User: The target is the heme-degrading monooxygenase HmoA from Rhizomicrobium, possibly just one domain of it: MIVRVWTGDALEENAEEYRRQFAEVYLRRFKAIKGFHGVQVLERVHHNHIEFVIISRWDSMDAIHEYTGERADHAVLEKETREALARYDEKVKHYVLVLEENR

The starting design is a 71-residue minibinder: SSKKRKLNAEEKEEVIEDIEMLLEMAENAQKRLRRVEENPDGEDAEEEIRAIKKMMMQILKHMEKKIKMLQ

Modelled complex:
Amino acid sequence: MIVRVWTGDALEENAEEYRRQFAEVYLRRFKAIKGFHGVQVLERVHHNHIEFVIISRWDSMDAIHEYTGERADHAVLEKETREALARYDEKVKHYVLVLEENR
Amino acid sequence: SSKKRKLNAEEKEEVIEDIEMLLEMAENAQKRLRRVEENPDGEDAEEEIRAIKKMMMQILKHMEKKIKMLQ
């Protein structure tokens, strides 16, 4: 199981546009890939902006390559998404999930 | 429109941190502008310039609000 982590920030007036784009564009793309296992979207509210953390889980790097194409270490962001974000990770880290405990 | 009250020391520190985060966002917008300057005749250059200007104006508006809170 491979975990892909991306972060970005939207000014408060642009946060809902990012939420809409995530649901309509990126979530749909994830769900179309056979090796996609799930995603968690975290928000942290600051005074004038929203911090987003996207944590996605995948069978393998091959599954991630179906989403990203050749350059898996780079963020997949459409032009409209980059316009809604004041800051975003251009590079993305991947982790091997070695322990998960649920109670 | 209206100012509410004076901030205590902890609240002023939070406002200063917000300004620092806004500055990082402005630096990111500057990086986007430098990329456009490297390809000024690109098909999307005018749209990208407009998007960068909009983001910078939004950041400056937030900065103005934060600076006024420290006064």
């Amino acid at each position: 199981m491979i975990v892909r982590v991306w972060t970005g920030d939207a000014l408060e007036e642009n946060a809902e546009e990012y939420r809409r784009q995530f649901a309509e564009v990126y979530l749909r793309r994830f769900k179309a890939i056979k090796g996609f296992h799930g995603v968690q979207v975290l928000e942290r509210v600051h005074h004038n902006h929203i911090e987003f953390v996207i944590i996605s889980r995948w069978d393998s790097m091959d599954a991630i390559h179906e989403y990203t194409g050749e350059r898996a270490d780079h963020a997949v962001l459409e032009k409209e998404t980059r316009e809604a974000l004041a800051r975003y990770d251009e590079k993305v880290k991947h982790y091997v999930l070695v322990l998960e405990e649920n109670r | 429109s209206s100012k509410k009250r004076k901030l205590n020391a902890e609240e002023k520190e939070e406002v200063i941190e917000d300004i620092e985060m806004l500055l990082e966002m402005a630096e990111n917008a500057q990086k986007r502008l430098r990329r456009v300057e490297e390809n000024p005749d690109g098909e999307d250059a005018e749209e990208e310039i407009r998007a960068i200007k909009k983001m910078m104006m939004q950041i400056l508006k937030h900065m103005e609000k934060k600076i006024k809170m420290l006064q």

Where do they meet?

Reply: Two binder helices lie against a patch of the target that includes strand residues Leu11, His49, Ala86 and Arg87, loop residues His47, Asn48 and Glu90, and helical residues Glu13, Asn14, Lys79 and Glu83. All structures and binding effects here are computed, and none comes from an experiment.

User: The binder's Lys66, on helix 2, only grazes the target's His47 and Asn48. What does Lys66Val do?

Reply: Computed binding goes down, and the variant cannot be placed on the target with confidence. Valine removes a charge and suits helices less well than lysine, either of which might matter.

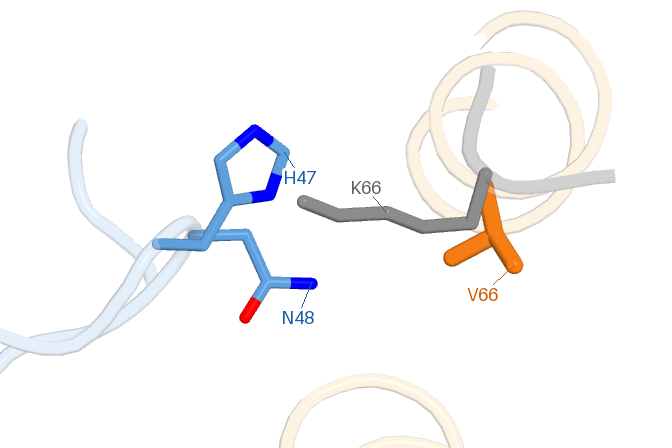
Lys66Val near the target's His47 and Asn48, with the old side chain gray, the new one orange and target residues blue. Dashes in these pictures mark polar contacts in a single prediction; a bond that most other predictions lack is treated as absent in the text.

User: Met21, on helix 1, rests against the target's His46 and His49. How does Met21Ile fare?

Reply: Predicted affinity is about unchanged, so the starting design stays. Isoleucine keeps the His49 contact without reaching His46, which suggests that touching His46 adds little.

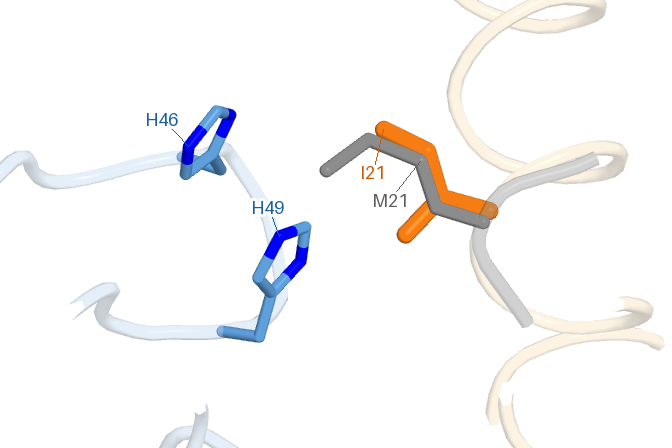
Met21Ile beside the target's His46 and His49.

User: What about Lys66Asn, replacing the lysine at the fringe of the target's His47 and Asn48?

Reply: It is disfavored by the calculation, and its binding position is uncertain. Polarity alone apparently cannot replace lysine, whose length, charge or helical preference may be what counts.

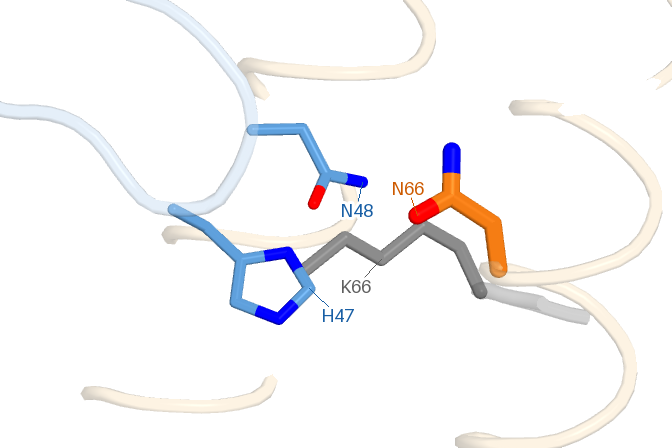
Lys66Asn with the target's His47 and Asn48.

User: Ile59, on helix 2, just brushes the target's Leu11. What happens with Ile59Thr?

Reply: The swap is predicted to weaken binding, and no reliable docked arrangement emerges. So faint a contact hardly explains that. Perhaps isoleucine supports the binder's own hydrophobic packing, which the smaller, more polar threonine would disturb.

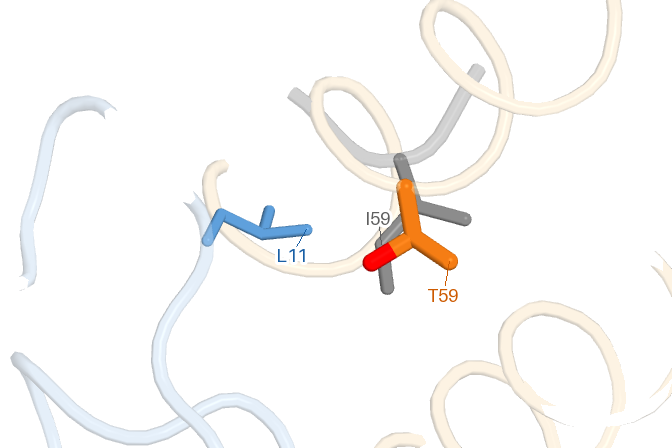
Ile59Thr near the target's Leu11.

User: Met25, on helix 1, lies against the target's His49 and Ala86. How does Met25Phe compare?

Reply: Predicted affinity increases greatly, making this the best design so far. Phenylalanine keeps those contacts and adds the target's Asp9, Leu11 and Arg87. Its broad, rigid ring probably covers this strand surface more fully than a thin methionine.

Elsewhere, the binder's Arg32 gains hydrogen bonds to the target backbone at Leu85 and Ala86, and its Met55 meets Leu85. The binder's Glu14 and Met21 lose contact with the target's His47 and His46, respectively. Phe25 is carried forward.

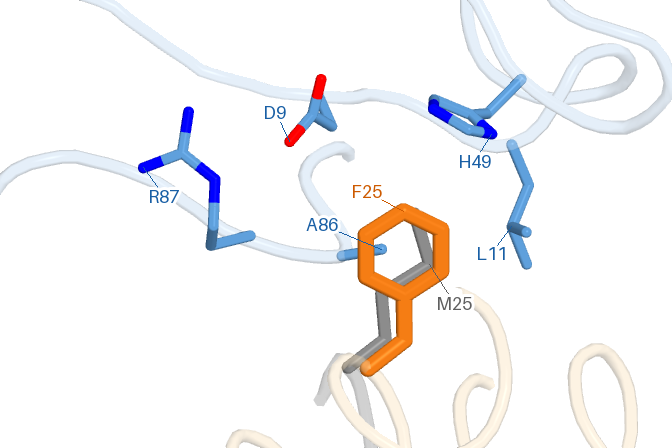
Met25Phe among the target's Asp9, Leu11, His49, Ala86 and Arg87.

User: On that background, Lys66 still skims the target's His47 and Asn48. What does Lys66Phe give?

Reply: It scores far below the best design so far, with no trustworthy placement on the target. As with valine and asparagine, losing lysine's flexible, charged side chain may be the cost, and a bulky ring could also be hard to accommodate.

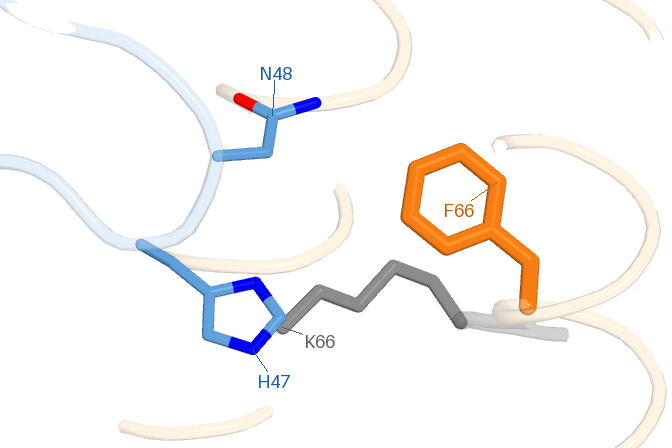
Lys66Phe by the target's His47 and Asn48.

User: Asn28, on helix 1, makes only glancing contact with the target's Ala86 and Arg87. And Asn28Phe?

Reply: Computed binding goes up, and this variant becomes the best design so far, carrying Phe25 and Phe28. The new ring lies against the target's Arg87 and Tyr88, and plausibly buries more surface than the small, polar asparagine. The gain comes even though the binder's Arg32 loses its hydrogen bonds to the Leu85 and Ala86 backbone.

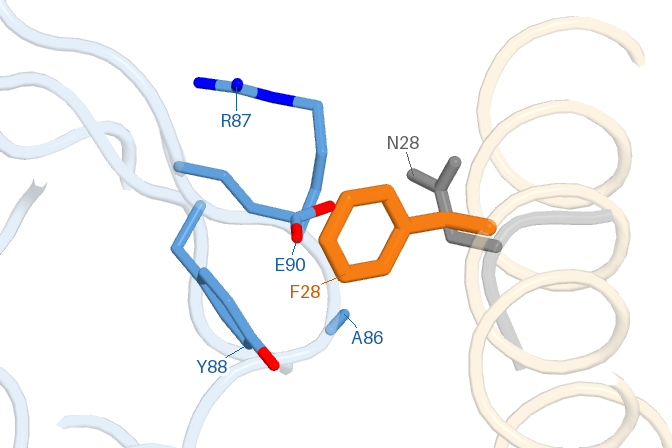
Asn28Phe with the target's Ala86, Arg87, Tyr88 and Glu90.

User: Met21 now touches just the target's His49. What is the effect of Met21Lys?

Reply: The calculation sees little difference, and methionine stays. Lysine also rests on His49, presumably through its hydrocarbon stem. Methionine, isoleucine and lysine all make this contact, so the position seems undemanding.

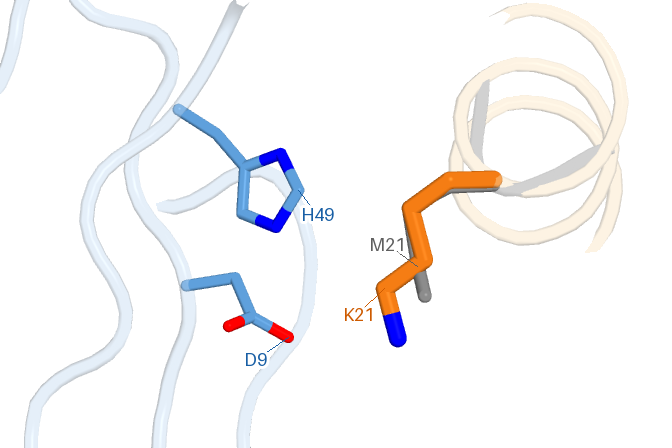
Met21Lys near the target's Asp9 and His49.

User: Met57, on helix 2, has no lasting contact with the target. Does Met57Arg change anything?

Reply: Computed binding holds about level, and the swap is not kept. Arginine finds no stable partner either, so the added charge probably lies outside the interface.

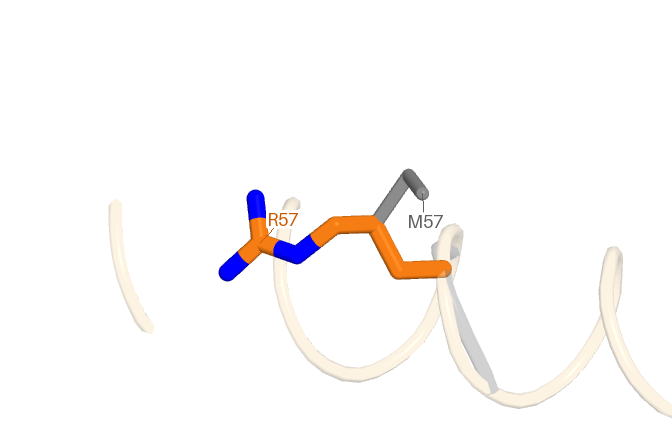
Met57Arg, with no target residue close enough to be drawn.

User: Arg35, on helix 1, forms a salt bridge with the target's Glu90. How does Arg35Tyr do?

Reply: It scores about the same as the best design so far, which stands. Tyrosine makes no persistent target contact, while a salt bridge appears between the binder's Glu48 and the target's Arg82. One pair may offset the other, or the original bridge may be worth little, as is common for charges exposed to water.

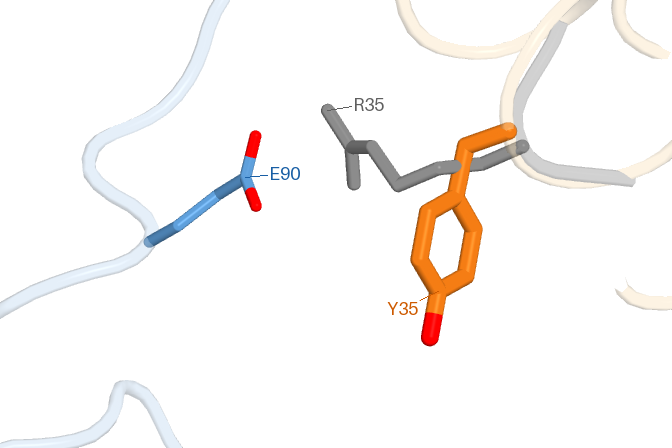
Arg35Tyr beside the target's Glu90.

User: Phe25 covers the target's Asp9, Leu11, His49, Ala86 and Arg87. What about reverting it with Phe25Met?

Reply: Predicted affinity hardly moves, and Phe25 is retained. Methionine touches only His49 and Ala86, while the binder's Met21 regains the target's His46. The contacts do not explain why the earlier large difference disappears. Phe28 is now present, so one possibility is that either ring can steady this helix on the target.

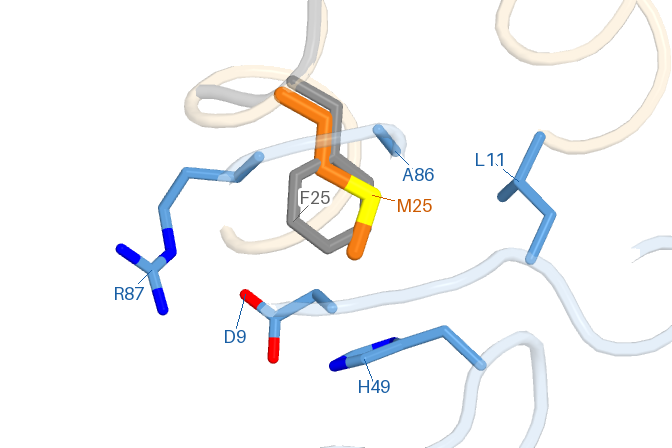
Phe25Met among the target's Asp9, Leu11, His49, Ala86 and Arg87.

User: Gln58, on helix 2, hydrogen-bonds to the target's Asn14. What follows from Gln58Thr?

Reply: Predicted affinity decreases, so glutamine stays. Threonine touches the target's Leu11 but loses the bond to Asn14, and the binder's Met55 comes away from Leu11. Threonine is probably too short to reach the partner that glutamine's amide finds.

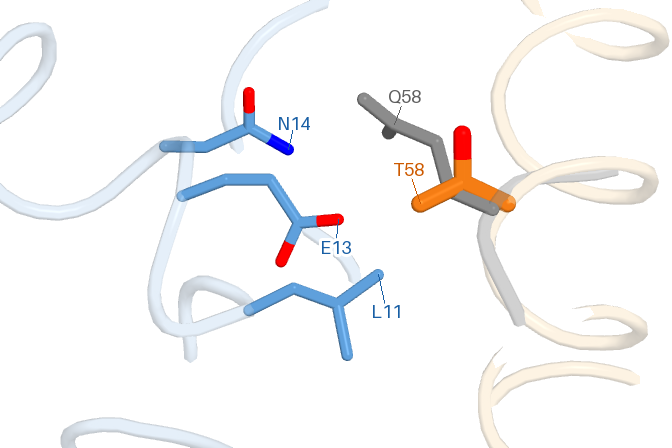
Gln58Thr with the target's Leu11, Glu13 and Asn14.

User: Ala51, on helix 2, sits against the target's Glu83. What does the calculation make of Ala51Phe?

Reply: It is neither favored nor disfavored, and alanine remains. The ring still contacts only Glu83. There seems to be room for bulk here, but a charged surface offers it little hydrophobic reward.

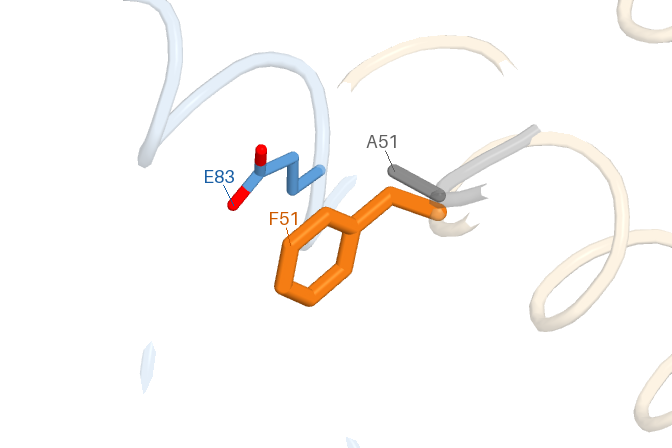
Ala51Phe against the target's Glu83.

User: Glu48, also on helix 2, holds no consistent target contact in the best design so far. How about Glu48Val?

Reply: That swap is predicted to weaken binding and is dropped. Valine has no regular partner either, so direct contacts give no explanation. Its branching may strain the helix, or glutamate may offer some longer-range attraction to the target's Arg82.

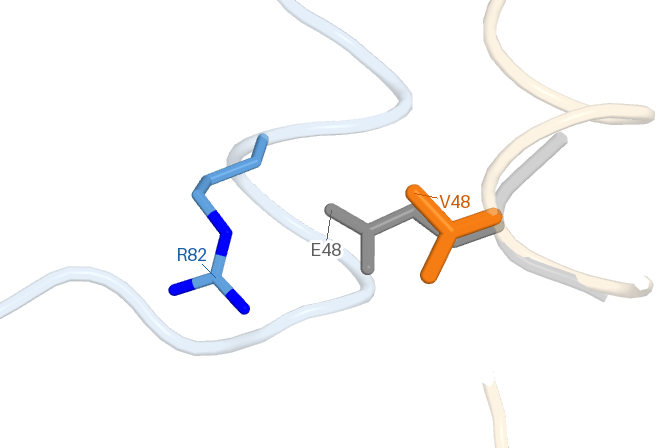
Glu48Val near the target's Arg82.

User: Lys66 remains in light contact with the target's His47 and Asn48. Where does Lys66Leu land?

Reply: Below the best design so far in computed binding. Leucine settles against His47, and the binder's Asp18 gains a hydrogen bond to that residue's backbone. However, the binder's His62 loses its hydrogen bond to the target's Asn48, and its Glu48 comes near the like-charged Glu83 of the target.

Leucine suits helices well, so helical preference alone cannot account for all the results here. Valine, asparagine, phenylalanine and leucine all lack lysine's positive charge and flexible reach, which suggests that these matter.

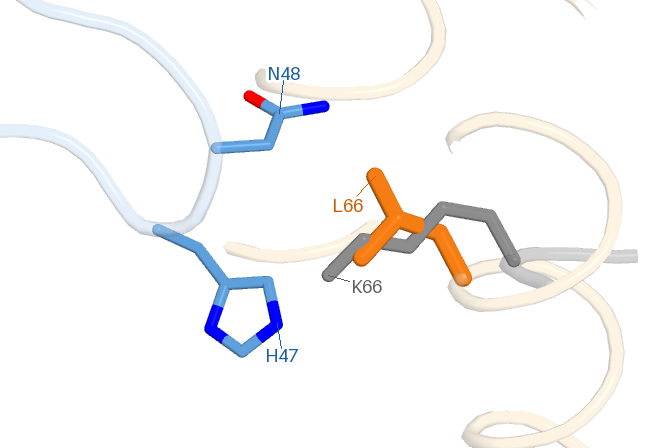
Lys66Leu beside the target's His47 and Asn48.

User: Phe28 rests on the target's Arg87 and Tyr88. What comes of Phe28Ile?

Reply: Computed binding is essentially unchanged, and Phe28 stays. Isoleucine keeps Arg87 but loses Tyr88. The binder's Arg32 trades its hydrogen bond to the target's Arg82 backbone for bonds to the Leu85 and Ala86 backbone, which may compensate. A sizable hydrophobic side chain appears to be enough, even without a ring.

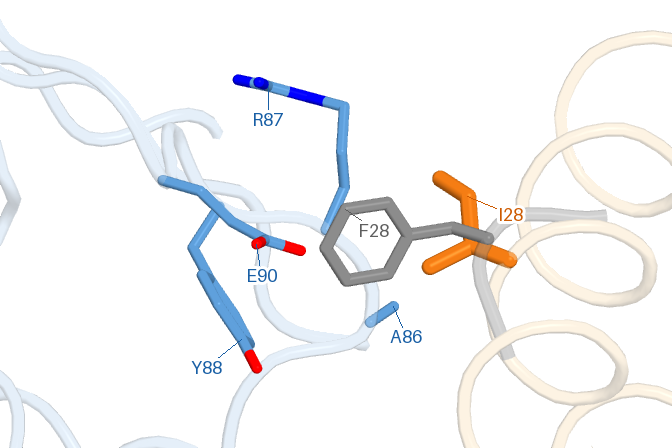
Phe28Ile with the target's Ala86, Arg87, Tyr88 and Glu90.

User: What about Ala51Pro, at the alanine that touches the target's Glu83?

Reply: The variant scores about level with the best design so far and is not adopted. Proline keeps the Glu83 contact. It often disrupts helices, so this tolerance is surprising, and the contacts do not account for it.

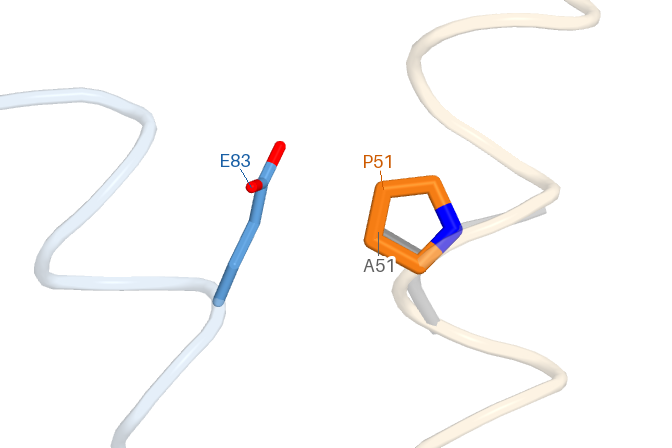
Ala51Pro next to the target's Glu83.

User: Which design is best overall?

Reply: The one carrying Met25Phe and Asn28Phe. Its predicted binding is far stronger than that of the starting design, and its interface is modelled with confidence.

Its sequence is: SSKKRKLNAEEKEEVIEDIEMLLEFAEFAQKRLRRVEENPDGEDAEEEIRAIKKMMMQILKHMEKKIKMLQ

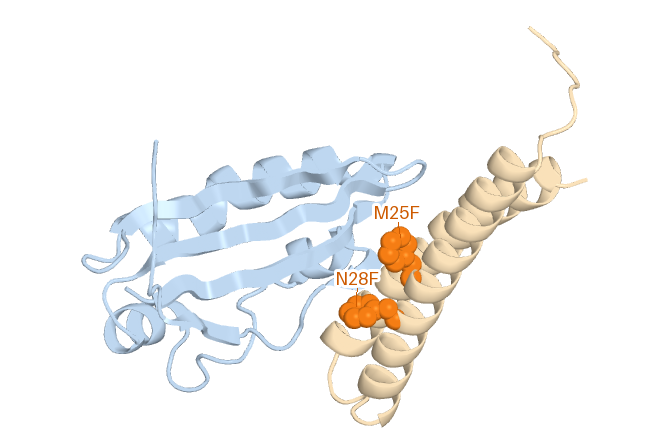
The whole final complex, with the target pale blue, the binder pale orange and the side chains that differ from the start as orange spheres.

User: So what does this target want from a binder?

Reply: The predictions favor hydrophobic coverage of the target's strands by helix 1. Binder position 25 covers the patch around Leu11, His49 and Ala86, and position 28 lies on Arg87 and Tyr88. Phenylalanine at both scores well, though methionine at 25 or isoleucine at 28 does about as well when the other ring is present.

On helix 2, they favor a long polar side chain, Gln58, that reaches the target's Asn14. The modelled interface also has the binder's Met55 on Leu11, Leu85 and Ala86, its His62 bonded to Glu13 and Asn48, its Asp18 bonded to His47, and its Glu47 paired with Lys79, though no swap tests these directly. Binder positions 21, 35, 51 and 57 tolerate the replacements tried.

The calculation argues against threonine at binder positions 58 and 59, valine at 48, and every uncharged replacement tried for Lys66. Glu48, Ile59 and Lys66 touch the target little or not at all, yet the predictions favor keeping each of them.